Side-chain replacements in a minibinder against allene oxide cyclase

A phenylalanine lay on the face of a β-sheet, flanked by methionine and isoleucine, at the modelled binding site on allene oxide cyclase from Actinomycetes. The starting design was a helical minibinder of 93 residues. Every structure and effect described here came from computational prediction, not measurement.

Target sequence: MAAVAAVGALGLTAVAAGSARAAAQTDSFRITQDVTGDVFTCAAPLGNLTVTQGSITMSQNMTIDGQGIFHVTGTIVPHNVTLVDASGGTYTVSGASWFGGKAVDENNPLVFTETDHFVLHSSTGGVAGKVQMVSHSSPGSTFTFDLGSCEQPQG

Starting binder sequence: FRKLFEFANLVVFLERVTEKYISEPEATEDVKEGLRTIRRISRILVKDLKRLYDYVKALGDVPAPRNLRQTDELISQTKALIKQIEDYLEANS

Predicted complex (target, then binder):
């Protein structure tokens, strides 16, 4: 009967879809990491900022689909993060990072995009700066940080 | 350094899926194909981790020696996973 498309998806031809391919695999991670001691390097003109306390929560979903393609998505959110610059200035941070990627070809790097949107708040008041970064890697390219903008401090 | 944590979670994911396949009572063709897929993804990850290592090293004397060690450990862990898969596939060929 003409239900070959439905059979191909669910019925008799779905029995024929018993190919040797592995079933899809999915897992989700929610991890909180202490980031004391980490260095933020994209905060010009403030220079490097060192984390003096705080953590990030990372939520990450990973899948190997029925075609064997790996996919990842996730977010990173800071919690009570404080930073210090070389002159002893102190800051807090708000915002988030988002990322996504996939692995397509064994001989090429992961196609991976990460977008950062963080706001740095000075201990003496006001917004000291913003960290806005987009990084991207793809087949045939080297692993790079594409610095969309490390915005200058705002008064 | 955030990318290092993202890769660490990927390594854990690949290890979990590998254990799931190796724990199957029979080395079916579906199990072996799943393990070959993990091996392929793991080989890609080793290449990306080596690029990350080189990037962190190129930052020079900026305080990143902890990140270099952590990246190197992930590379070793991922290579060990690949070896585990290769040994399984050989034993069940």
């Amino acid at each position: 009967m003409a239900a070959v498309a439905a059979v191909g998806a669910l019925g008799l031809t779905a029995v024929a879809a018993g190919s040797a391919r592995a079933a899809a695999q999915t897992d989700s991670f929610r991890i909180t990491q202490d980031v004391t001691g980490d260095v933020f390097t994209c905060a010009a003109p403030l220079g490097n900022l060192t984390v003096t306390q705080g953590s990030i929560t990372m939520s990450q979903n990973m899948t190997i689909d029925g075609q064997g393609i790996f996919h990842v998505t996730g977010t990173i959110v800071p919690h009570n993060v404080t930073l210090v610059d070389a002159s002893g200035g102190t800051y807090t941070v708000s915002g988030a990072s988002w990322f996504g990627g996939k692995a397509v070809d064994e001989n090429n790097p992961l196609v991976f995009t990460e977008t950062d949107h963080f706001v740095l708040h000075s201990s003496t008041g006001g917004v000291a700066g913003k960290v806005q970064m987009v990084s991207h890697s793809s087949p045939g390219s080297t692993f790079t940080f594409d610095l969309g903008s490390c915005e200058q401090p705002q008064g | 350094f955030r990318k290092l944590f993202e890769f660490a979670n990927l390594v854990v994911f690949l290890e979990r899926v590998t254990e799931k396949y190796i724990s199957e009572p029979e080395a079916t063709e579906d199990v072996k194909e799943g393990l070959r897929t993990i091996r392929r993804i793991s080989r890609i990850l080793v290449k990306d981790l080596k690029r990350l290592y080189d990037y962190v090293k190129a930052l020079g004397d900026v305080p990143a020696p902890r990140n270099l060690r952590q990246t190197d450990e992930l590379i070793s862990q991922t290579k060990a996973l690949i070896k585990q898969i290769e040994d399984y596939l050989e034993a069940n060929s």

Each variant was made from the best design so far, called the template, and compared with it.

The first replacement was Phe13→Tyr, in helix 1 of the binder. The phenylalanine lay against the target's Phe70, along with Asp27, Phe29, Met62, Thr63 and Ile64. With the template as the baseline, tyrosine lowered predicted affinity. The variant could not be placed reliably, but the added hydroxyl may have been hard to accommodate in this largely nonpolar patch.

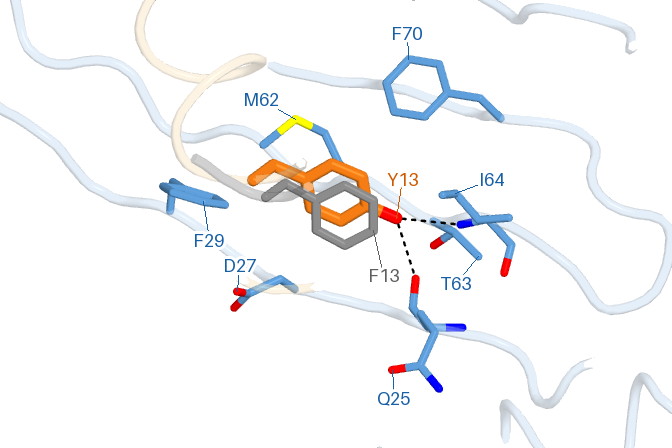
Binder Phe13→Tyr, with the old side chain in gray, the new one in orange, and target residues including Phe29, Met62 and Phe70 in blue. Each close-up shows one of several predicted models, with close polar atoms joined by dashes; the text follows the consensus of the predictions, so the two can differ.

Phe13→Val put a short, β-branched side chain in place of the same ring. The outcome for predicted binding was a steep decline. No dependable pose emerged; valine was probably too small to span the surface the ring had covered.

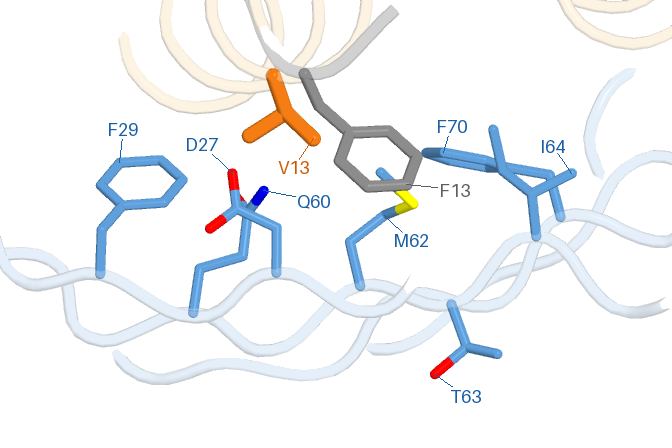
Binder Phe13→Val beside target Phe29, Met62, Ile64 and Phe70.

Phe13→Asn was paired with Arg51→Tyr in helix 2, where the arginine rested on target Pro109 and Phe143. When the pair was introduced, modelled binding declined, and the binder's position became uncertain. A small amide would plausibly be a poor substitute for the ring over target Phe70, though the two replacements were not separated.

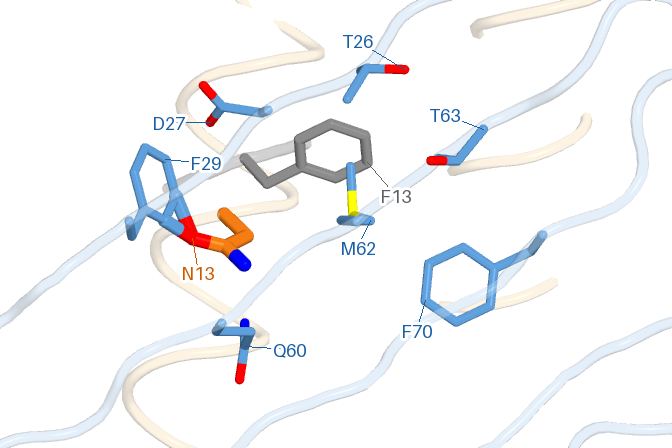
Binder Phe13→Asn near target Asp27, Phe29, Met62 and Phe70.

Tyr55→Gln replaced a helix 2 ring that leaned on target Phe143 and Phe145. Relative to the template, predicted affinity stayed near baseline. Glutamine found no lasting partner, binder Lys3 and Leu52 came away from target Phe143, and binder Arg2 lost its salt bridge to target Glu114. Those contacts apparently added little, and the template was kept.

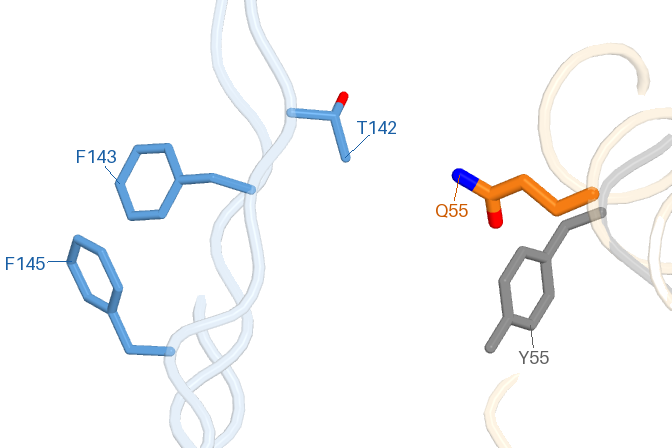
Binder Tyr55→Gln with target Thr142, Phe143 and Phe145.

Asn9→Arg and Arg66→Gln were made together. The binder's Asn9 had hydrogen-bonded to target Gln60, and its Arg66, in helix 3, had formed a salt bridge with target Asp38. The predicted outcome was a decline in binding, with no trustworthy pose to inspect. The long, charged side chain at position 9, the lost charge at 66, or both could have been responsible.

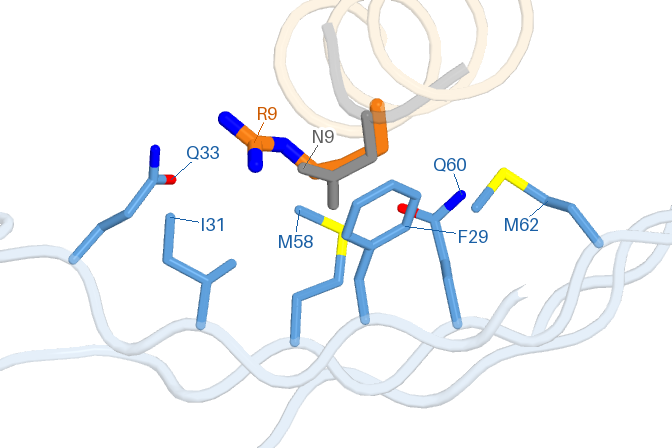
Binder Asn9→Arg among target Phe29, Met58, Gln60 and Met62.

Tyr55→Glu put an acid where the ring had met target Phe143 and Phe145. When it entered the template, computed binding held steady. Glutamate made no persistent contact, while binder Arg51 left target Pro109 and binder Leu52 left target Phe143. The ring again seemed dispensable, but the replacement was not adopted.

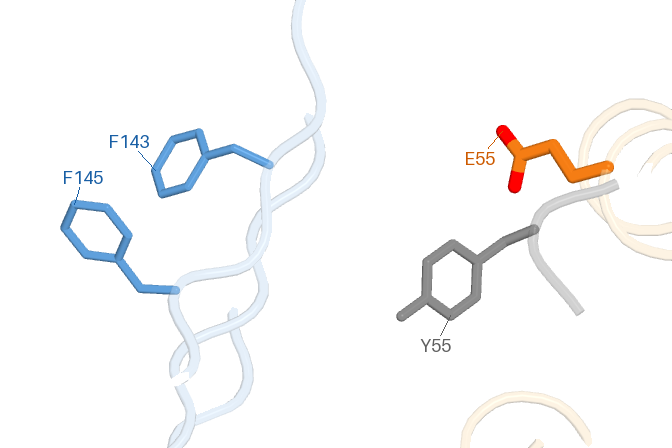
Binder Tyr55→Glu next to target Phe143 and Phe145.

Phe13→Leu came with Ile38→Met, changing both the ring over target Phe70 and a helix 2 residue that only grazed target Ile64. Against the template, the pair sharply lowered predicted affinity and left no reliable pose. Ile38→Met was not tested alone, but the result fitted the idea that position 13 needed a broad, flat ring as well as hydrophobicity.

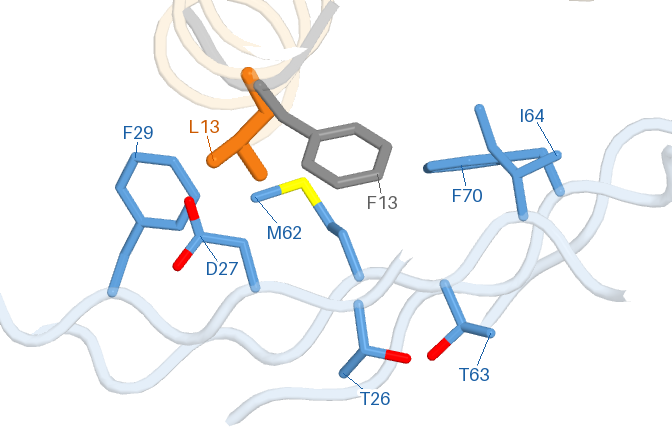
Binder Phe13→Leu, laid onto the earlier design's pose, with target Phe29, Met62, Ile64 and Phe70.

Tyr21→Leu altered a residue farther along helix 1 that lay against target Gln25. The expected outcome for binding was a decline. The complex was too uncertain for contacts to explain it, although branched leucine may have lacked the reach or shape for this polar edge. The starting design remained the template.

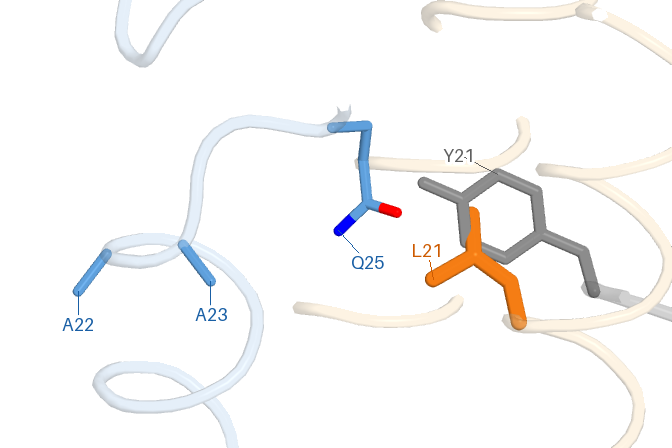
Binder Tyr21→Leu near target Ala22, Ala23 and Gln25.

Arg2→Asn was combined with Leu10→Ile. In the binder's N-terminal loop, Arg2 had touched target Ile76 and formed salt bridges with Glu114 and Asp116; in helix 1, Leu10 had sat on target Met62 and Phe70. When both were introduced, predicted binding improved greatly, and this variant became the template. Asn2 only brushed target Ile56 and Met58, while Ile10 kept the leucine's partners. Elsewhere, binder Asn9 settled against target Phe29, and binder Leu52 against target Phe145. Removing the arginine may have let the helices seat better, or isoleucine may have fitted more snugly; neither could be credited alone.

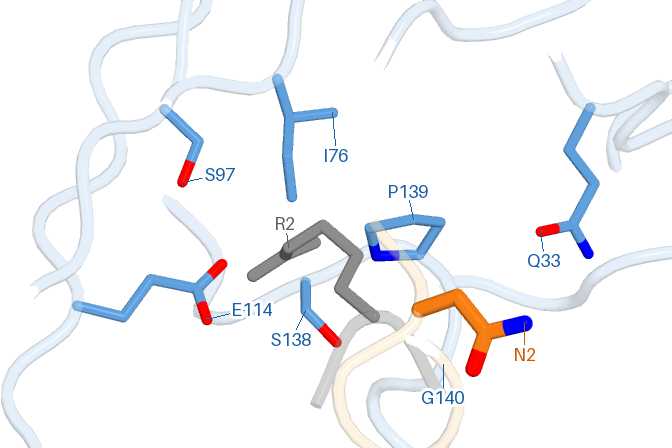
Binder Arg2→Asn with target residues including Gln33, Ile76 and Glu114.

Ile41→Ser changed a helix 2 side chain that pressed on target Ile64 and Phe70. Compared with the new template, it lowered modelled affinity by a wide margin. No convincing pose remained. Small, polar serine probably failed to cover the hydrophobic patch that Ile41 had shared with the binder's Phe13.

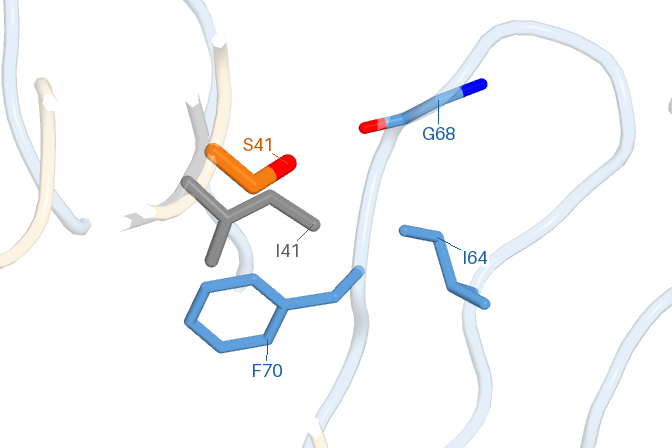
Binder Ile41→Ser facing target Ile64, Gly68 and Phe70.

Glu33→Tyr was made earlier in helix 2, where the glutamate scarcely reached target Arg21. The outcome for predicted binding was essentially no change. Tyrosine did lie against that arginine, but a contact with a peripheral loop was presumably worth little, and it was not carried forward.

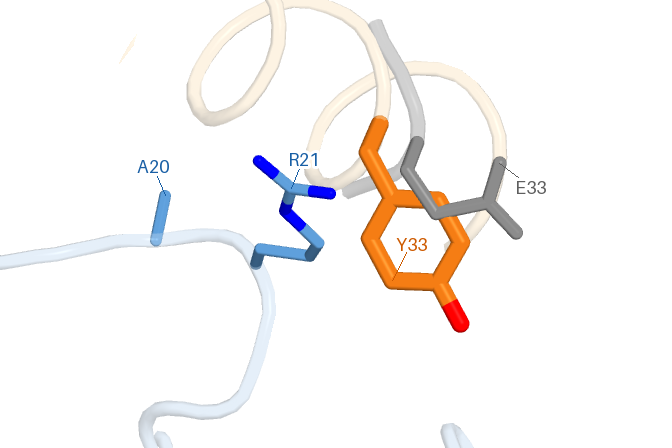
Binder Glu33→Tyr beside target Ala20 and Arg21.

Asn9→Trp replaced the amide that touched target Phe29 and hydrogen-bonded to Gln60. With tryptophan in the template, expected binding held steady. The indole spread over target Phe29, Ile31 and Met58. Binder Phe7 gained contact with target Phe112 and binder Tyr21 a hydrogen bond to target Gln25, while binder Leu52 left target Phe145. Gains may have offset losses, or the position may simply have been tolerant. Asparagine stayed.

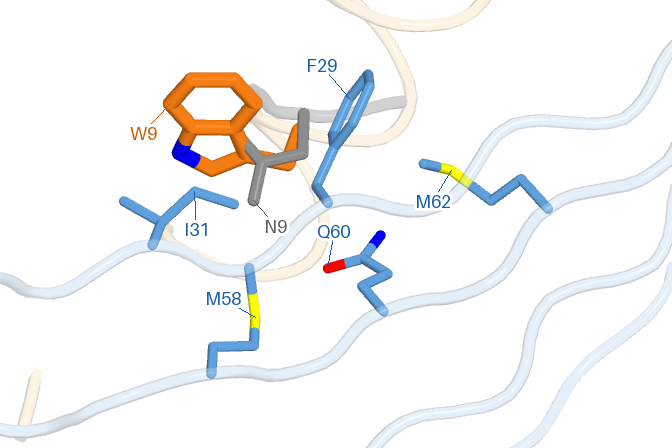
Binder Asn9→Trp among target Phe29, Ile31, Met58 and Gln60.

Pro63→Asn changed a residue at the start of helix 3 that had no stable contact with the target. Relative to the template, it raised predicted affinity and was carried forward. The asparagine hydrogen-bonded to the backbone of target Val39. Binder Phe1 also gained target Val35 and Val81, and binder Lys3 formed a salt bridge with target Asp116, though binder Phe13 lost target Phe29. Unlike proline, asparagine can donate hydrogen bonds, and this new anchor may have helped the binder's N-terminus settle too.

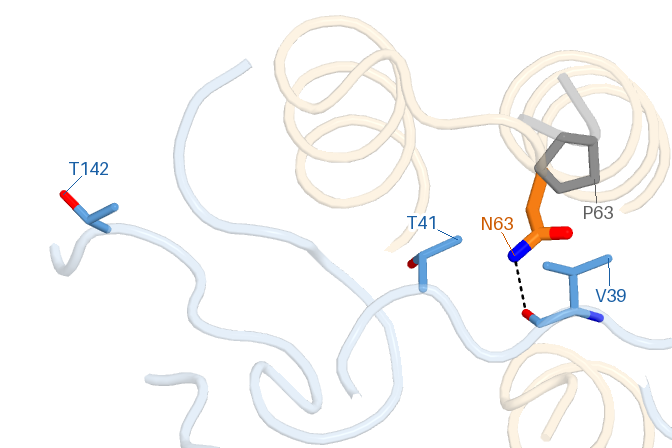
Binder Pro63→Asn near target Val39, Thr41 and Thr142.

Tyr21→Met and Arg51→Leu were introduced together. In this template Tyr21 only skimmed target Gln25, and Arg51 hydrogen-bonded to the backbone of target Ser138 and Ser141. The computed outcome for binding was no appreciable change, and neither was kept. Methionine lay on target Ala22 and Gln25, while leucine gave up the hydrogen bonds and just reached target Phe145. Flexible methionine may have suited position 21 better than leucine had, but the template differed, and opposing effects could have cancelled.

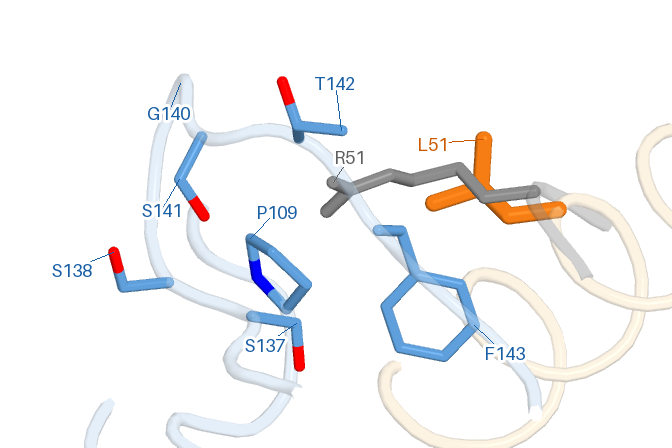
Binder Arg51→Leu with target Pro109, Ser138, Ser141 and Phe143.

Asp48→Phe replaced a helix 2 acid that sat against target Pro109 and Leu110 and hydrogen-bonded to the latter's backbone. When it was introduced, predicted binding improved, making this variant the template. The ring nestled among target Leu110, Phe112, Ser137 and Phe143. Binder Phe1 and Asn63 gained hydrogen bonds to the backbone of target Gly148, and binder Leu4 met target Leu147, while binder Asp30 left target Arg21. Burying a ring instead of a carboxylate in these mostly nonpolar surroundings probably outweighed the lost hydrogen bond.

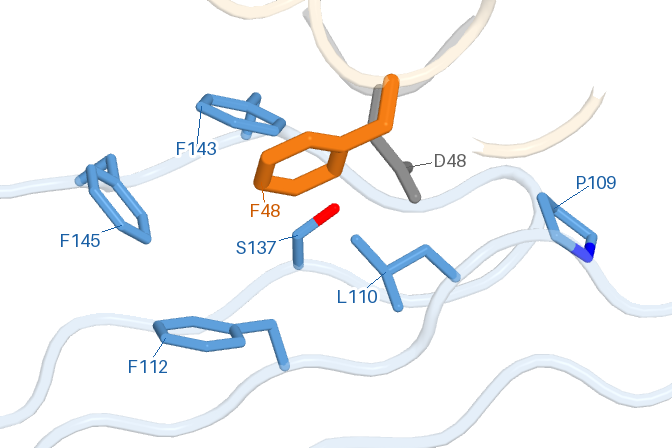
Binder Asp48→Phe among target Leu110, Phe112, Ser137 and Phe143.

Asn9→Gly removed the side chain that contacted target Phe29 and Gln60. With the template as the baseline, modelled affinity stayed about level. Glycine made only glancing contact with target Phe29, Gln60 and Met62. Binder Phe5 picked up target Ile31 and Ile56, and binder Ile10 reached target Val72, while the binder's N-terminal residues lost contacts with target Asp146, Leu147 and Gly148. As with tryptophan, the hydrogen bond to Gln60 appeared unnecessary. The template was unchanged.

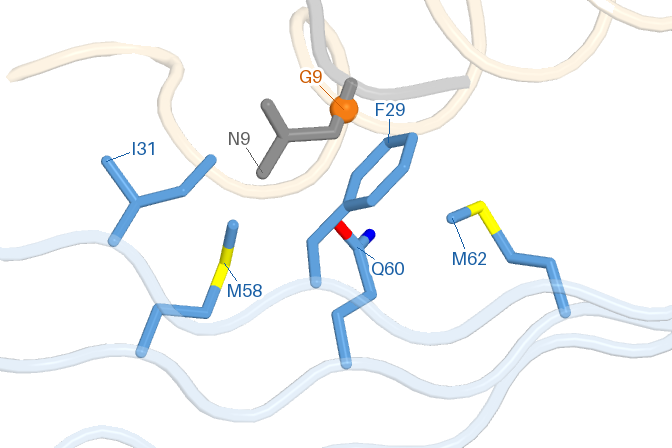
Binder Asn9→Gly near target Phe29, Gln60 and Met62.

Lys3→Asp reversed the charge of a helix 1 residue that formed salt bridges with target Glu114, Asp116 and Asp146. The outcome for predicted binding was little or no change, and lysine was retained. The aspartate sat near the like-charged Glu114. Binder Glu6 shifted from target Ile76 to Phe112, and binder Phe1 and Leu4 lost their holds on target Gly148 and Leu147. The contacts did not explain this tolerance, though salt bridges exposed to water often contribute little.

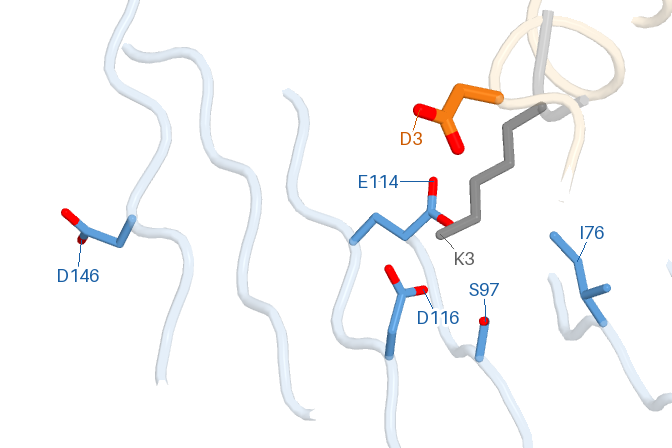
Binder Lys3→Asp beside target Glu114, Asp116 and Asp146.

The best design overall carried Arg2→Asn, Leu10→Ile, Pro63→Asn and Asp48→Phe. It was predicted to bind far better than the start, with a confidently modelled interface.

Final binder sequence: FNKLFEFANIVVFLERVTEKYISEPEATEDVKEGLRTIRRISRILVKFLKRLYDYVKALGDVNAPRNLRQTDELISQTKALIKQIEDYLEANS

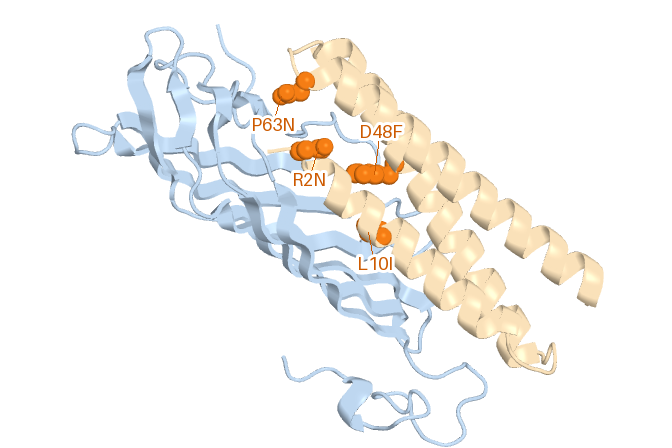
The whole final complex, with the target in pale blue, the binder in pale orange and the side chains that differ from the start as orange spheres.

The predictions favored a binder that covered the target's hydrophobic patch around Met62, Ile64 and Phe70 with well-fitting nonpolar side chains: phenylalanine at binder position 13 and isoleucine at 41, with isoleucine at 10 alongside. They also favored phenylalanine at binder position 48, against target Leu110, Phe112 and Phe143, and a hydrogen-bonding asparagine at 63, beside the backbone of target Val39. Asparagine at position 2 was supported only in combination with isoleucine at 10.

Binder positions 3, 33 and 55 tolerated the replacements tried, and position 9 accepted both tryptophan and glycine, so a visible contact was no guarantee of a contribution to predicted affinity. The predictions argued against leucine at 21 and against arginine at 9 combined with glutamine at 66. They also disfavored adding a hydroxyl to the ring at 13 and, most strongly, trading that ring for an aliphatic side chain or putting a small polar residue at 41.